Scientist: What surface does this minibinder cover on its target, the CRIC domain of the human CNK3/IPCEF1 fusion protein?

The target: NMKNLVLKLRASSHNLQNYISSRRKSPAYDGNTSRKAPNEFLTSVVELIGAAKALLAWLDRAPFTGITDFSVTKNKIIQLCLDLTTTVQKDCFVA

The starting binder: PSKKLEEKLEIRKGMFSEWKAKYRYRKEKILVLHFKGKLSEEEAEEELKEAKKDYEEDYEYFKKIVKKKGLKVSKEIEELYEEILNQ

This is the structural model for those sequences.
């Protein structure tokens, strides 16, 4: 379901943004750790996903909604963005 | 231009935008995996080469669809395609 995937992407993006904000406010903040992705890189990932959300919202209207080619590619973009946020969050997110 | 023509032009813009985004996010995913040590430099280069090949194939498909709708790929789209391809 496309609507469920979009909601998952929005939630994943919010979790990543919160993680970045929390990391910057931590007393142990290290902006240059080589084992963790740099904050600039994480910020650029969030911005890129934000652009994807804007594009997907723009395409969620006529005439695009009735065209199968758009739905197929839209789903692929959502999956790539989910993979991206999940991959980044696994290493940045302390279990 | 008629409203029917405007709709076709908007669909063309949407197709290119969507397909361009697919390529860009695929590249970013590969770079993230390389950064995290899950892909070697050689593996990342190979994946990026494959992504570029798929981008070229998507563009050929895009041109066919646009032609079937009685349109041409605009100069602006062609230039942007080349710019992104060479990045």
């Amino acid at each position: 379901n496309m609507k469920n995937l979009v909601l998952k992407l929005r939630a994943s993006s919010h979790n990543l943004q919160n993680y970045i904000s929390s990391r910057r406010k931590s007393p142990a903040y290290d902006g240059n750790t080589s084992r963790k992705a740099p904050n600039e890189f994480l910020t650029s990932v969030v911005e890129l996903i934000g652009a994807a959300k804007a594009l997907l919202a723009w395409l969620d209207r006529a005439p695009f909604t009735g065209i199968t080619d758009f739905s197929v590619t839209k789903n692929k973009i959502i999956q790539l963005c989910l993979d991206l946020t999940t991959t980044v969050q696994k290493d940045c997110f302390v279990a | 231009p008629s409203k029917k023509l405007e709709e076709k032009l908007e669909i063309r813009k949407g197709m290119f935008s969507e397909w361009k985004a697919k390529y860009r996010y695929r590249k970013e995913k590969i770079l993230v995996l390389h950064f995290k040590g899950k892909l070697s430099e050689e593996e990342a280069e190979e994946e990026l080469k494959e992504a570029k090949k798929d981008y070229e194939e998507d563009y050929e498909y895009f041109k066919k669809i646009v032609k079937k709708k009685g349109l041409k790929v605009s100069k602006e789209i062609e230039e942007l395609y080349e710019e992104i391809l060479n990045q």

Colleague: A largely helical face, with hydrophobic patches around target F70 and L48 and charged residues such as D83 alongside. The binder lays its first helix along it. All structures and outcomes here are computed, not measured.

Scientist: Each design makes swaps in the best binder so far, the template. Is I to E at position 11 expected to increase affinity?

Colleague: No, a large decrease is expected. Binder I11 rests against target P63, I67 and F70, and with glutamate no reliable binding arrangement emerges. That nonpolar patch probably rejects the charge.

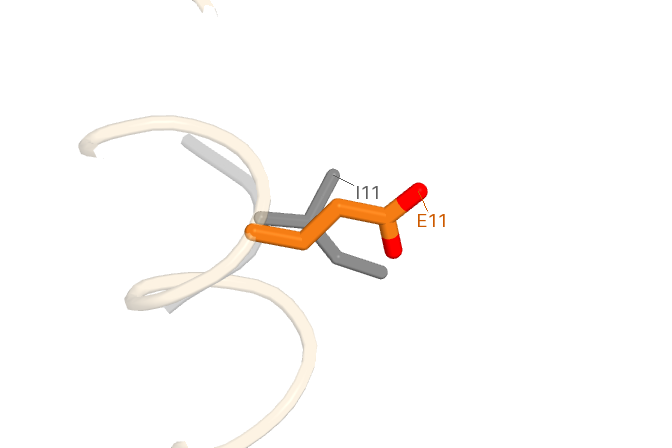
I to E at position 11, with the old binder overlaid on the new pose, the old side chain gray and the new orange; target residues, otherwise blue, are too distant to appear. In every panel, a dashed line is a polar contact in that particular model; a bond that most other predictions lack is treated as absent in the text.

Scientist: After G to I at position 14, how well does it bind?

Colleague: Probably far less well. Binder G14 grazes target W58, L59, F64 and F70, and isoleucine leaves the binder's placement uncertain. There may be no room for a bulky side chain.

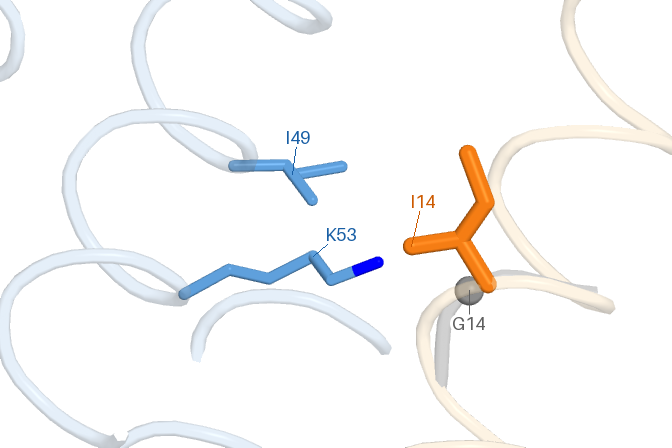
G to I at position 14, old binder overlaid on the new pose, with target I49 and K53.

Scientist: Would K to L at position 22 with Y to A at position 25 be a gain or a loss?

Colleague: A large predicted loss, with no dependable pose. In the template, binder K22 lies against target T73 and K76, while binder Y25 meets target L48, A52, L80 and C81. Alanine may leave a cavity, though neither swap is isolated.

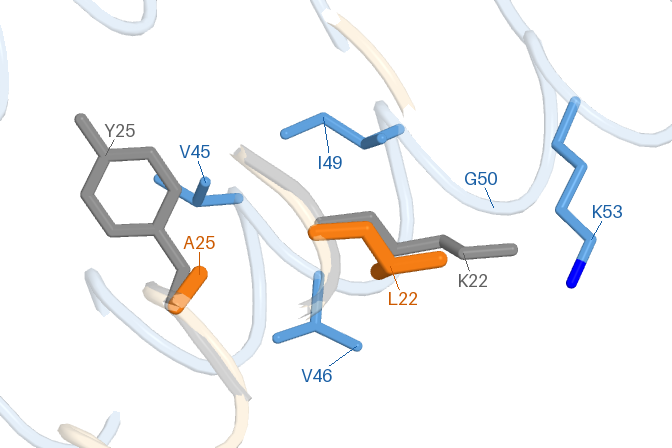
K to L at position 22 and Y to A at position 25, old binder overlaid on the new pose, with target V45, I49 and K53.

Scientist: Is W to F at position 19 with R to I at position 24 bad news?

Colleague: No, it's good news for predicted binding, and this becomes the template. Either ring at 19 only brushes target T73. Position 24 moves from target L48 to L9, and binder L80, on the third helix, gains target V6. Better hydrophobic packing may explain it, but the swaps share the credit.

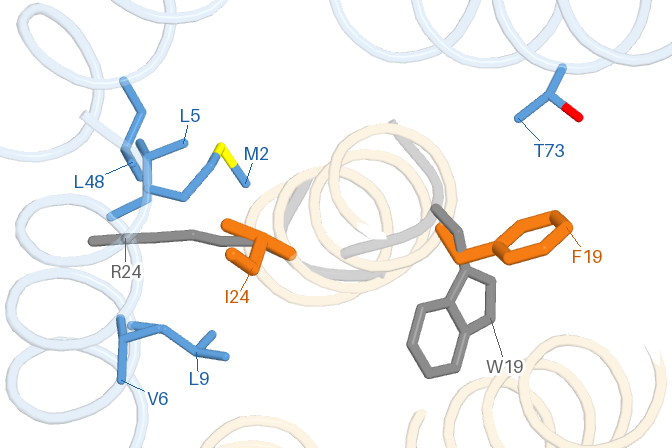
W to F at position 19 and R to I at position 24, with target V6, L9, L48 and T73.

Scientist: Should K to M at position 27 with L to D at position 80 raise affinity?

Colleague: No, a steep drop is expected. Binder K27 hardly reaches target S13, whereas binder L80 sits against target V6. The new design has no convincing placement, perhaps because aspartate suits valine poorly, though methionine could contribute.

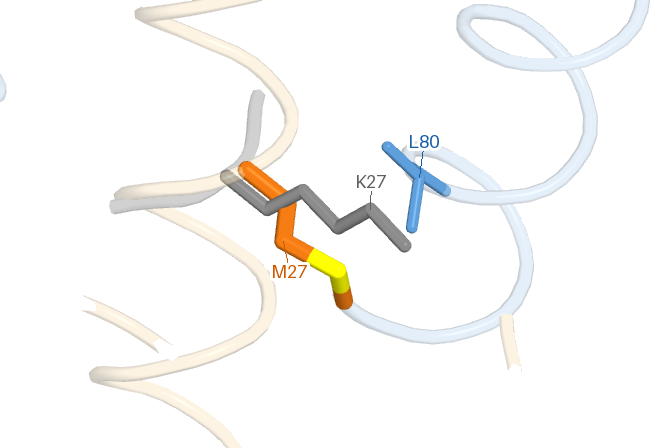
K to M at position 27, old binder overlaid on the new pose, with the target's L80.

Scientist: How well does it bind after Y to L at position 25?

Colleague: Probably better, and the swap is kept. Leucine gives up tyrosine's hydrogen bonds to the backbone of target L48 and A52, yet still nestles among target L48, A52, L80 and C81 and adds I77. Hydrophobic fit seems to matter more here than those bonds. Nearby, binder E28 gains a hydrogen bond to target Q17.

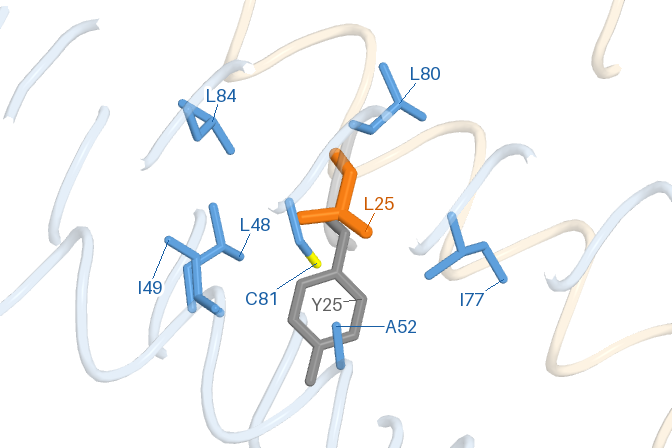
Y to L at position 25, with target L48, A52, I77, L80 and C81.

Scientist: Is S to I at position 17 with F to Q at position 19 a gain or a loss?

Colleague: A large loss in the predictions. Binder I17 keeps target L55 and adds M2 and V6, and binder Q19 hydrogen-bonds to target T73. However, binder E18 and L25 both lose target I77, so the additions may come at the expense of central packing.

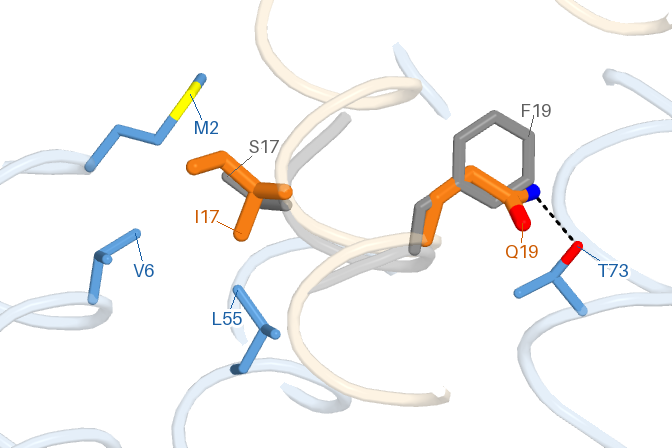
S to I at position 17 and F to Q at position 19, with target M2, V6, L55 and T73.

Scientist: Would E to I at position 18 with V to L at position 32 be bad news?

Colleague: Yes, predicted binding weakens. Position 18 trades target F70 for K74, and position 32 trades target L84 for T87. Binder E28 also loses its hydrogen bond to target S13. Leaving hydrophobic partners may be the cost, but either swap could be responsible.

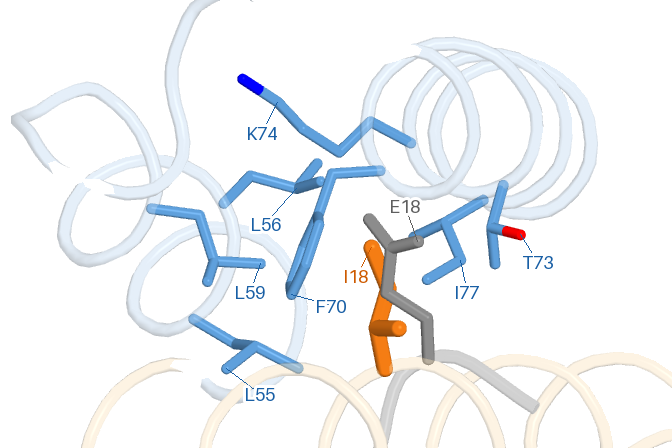
E to I at position 18, with target L59, F70, T73, K74 and I77.

Scientist: Is K to G at position 29 expected to increase affinity?

Colleague: No, a large decrease is expected. Binder K29 forms a salt bridge with target D83 and leans on L84. With glycine, the complex cannot be modelled confidently. Losing those contacts probably matters, and glycine may also loosen the helix.

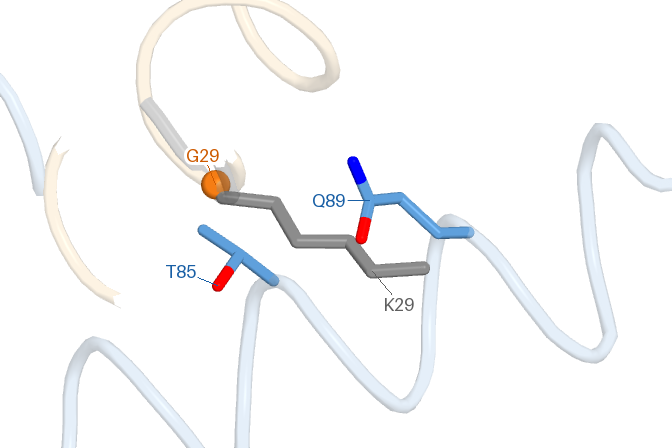
K to G at position 29, old binder overlaid on the new pose, with target T85 and Q89.

Scientist: After E to R at position 28 and V to Y at position 32, how well does it bind?

Colleague: Probably about as well, so the template stays. The pose shifts: position 28 exchanges hydrogen bonds with target S13 and Q17 for bonding to S44, while binder Y32 keeps target F41 and hydrogen-bonds to D91. The new contacts seem to offset those lost.

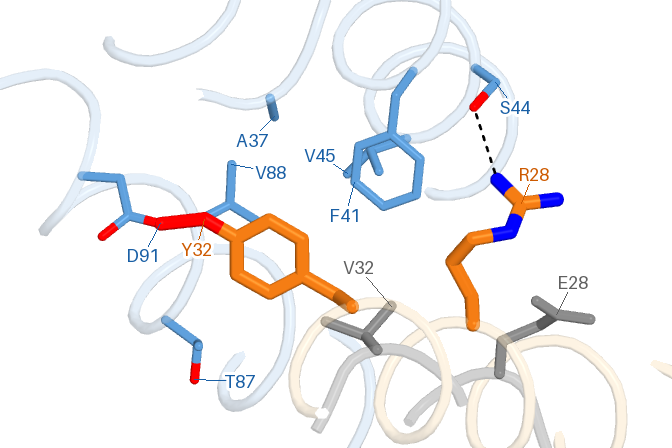
E to R at position 28 and V to Y at position 32, with target F41, S44, T87 and D91.

Scientist: Would K to V at position 20 with L to E at position 31 be a gain or a loss?

Colleague: A predicted gain, and both enter the template. Position 20 eases away from target V6, and position 31 stays against target Q17, which explains little. Glutamate may suit that polar neighbour better. Elsewhere, binder K13 and F16 gain target M2, and binder E76 reaches target K3.

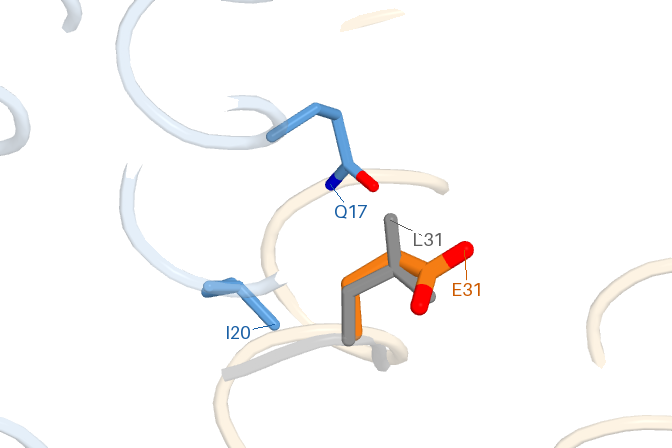
L to E at position 31, with target Q17 and I20.

Scientist: Is G to E at position 14 with V to L at position 20 bad news?

Colleague: Yes, predicted binding is much worse. Position 20 still only skims target V6. Binder E14 now presses against target M2, L59 and F64, while binder E7 and E10 lose target P63. As with isoleucine, added bulk at 14 probably disturbs a close fit.

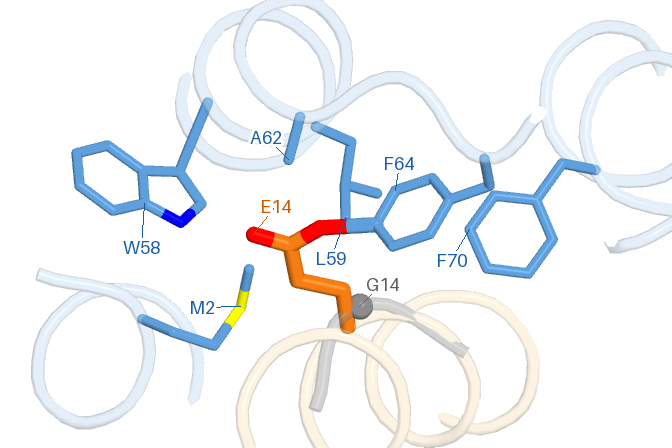
G to E at position 14, with target M2, W58, L59, F64 and F70.

Scientist: Should E to I at position 28 increase affinity?

Colleague: No real change is expected, and the template stands. Isoleucine loses the hydrogen bonds to target S13 and Q17, but keeps glutamate's neighbours and adds target L84. Packing apparently compensates.

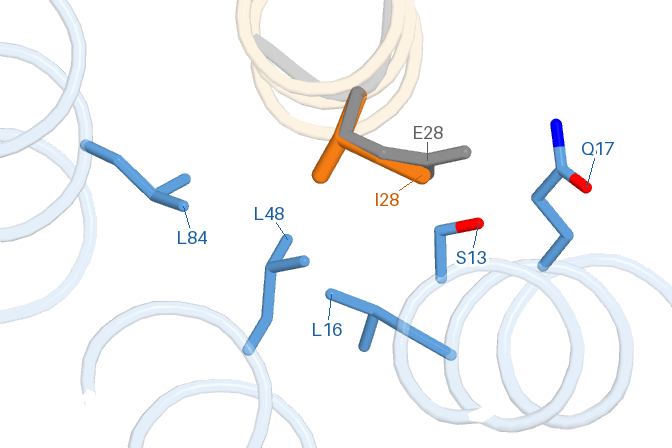
E to I at position 28, with target S13, L16, Q17, L48 and L84.

Scientist: How well does it bind with G to E at position 14 and E to L at position 28?

Colleague: Probably far less well. No trustworthy pose remains, so new contacts cannot be read. Leucine cannot reproduce the hydrogen bonds to target S13 and Q17, but neither can the tolerated isoleucine. Suspicion therefore falls on glutamate at 14, facing target L59 and F64.

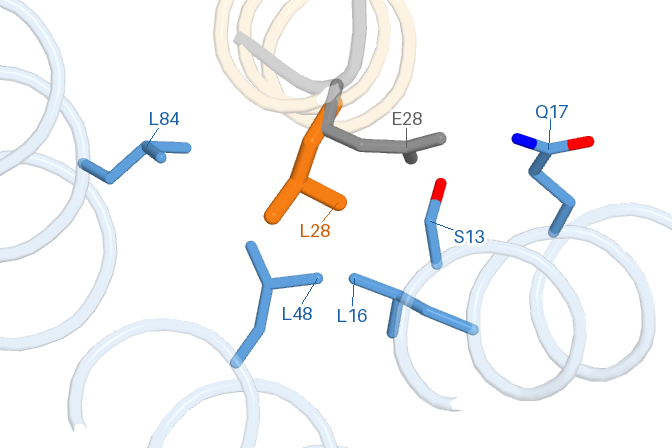
E to L at position 28, with target S13, L16, Q17, L48 and L84.

Scientist: Would E to L at position 18 with E to M at position 28 be a gain or a loss?

Colleague: Neither, by prediction, so the template is unchanged. Binder L18 retains target L59, F70, T73 and I77 and adds K74. Binder M28 keeps glutamate's neighbours without its hydrogen bonds. Neither site appears to need a charge.

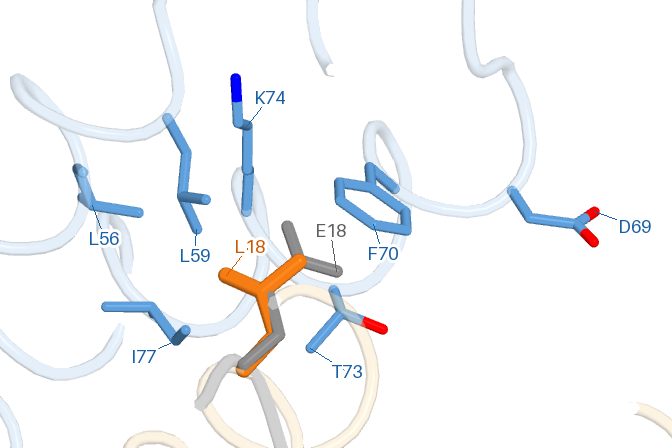
E to L at position 18, with target L59, F70, T73, K74 and I77.

Scientist: Which design is best overall?

Colleague: This one: PSKKLEEKLEIRKGMFSEFVAKYILRKEKIEVLHFKGKLSEEEAEEELKEAKKDYEEDYEYFKKIVKKKGLKVSKEIEELYEEILNQ

It carries W to F at position 19, K to V at position 20, R to I at position 24, Y to L at position 25 and L to E at position 31. It is predicted to bind far better than the start, with a confidently modelled interface.

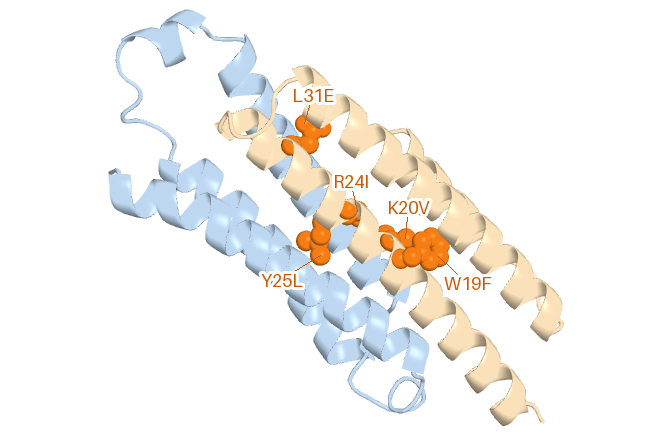
The final complex, target pale blue and binder pale orange, with side chains that differ from the start as orange spheres.

Scientist: What does this target want from a binder?

Colleague: The predictions favor a first helix with isoleucine at 11 against target P63, I67 and F70, glycine at 14 where space seems tight, leucine at 25 among target L48, A52 and I77, and lysine at 29 paired with target D83. On evidence from paired swaps only, they also favor hydrophobic binder I24 and L80, against target L9 and V6 respectively.

Position 28 accepts varied chemistry, and 18 and 32 tolerate some combinations of swaps but not others. The predictions argue against a negative charge at 11, bulk at 14 and glycine at 29, and, less certainly, against alanine at 25, aspartate at 80, or isoleucine at 17 with glutamine at 19.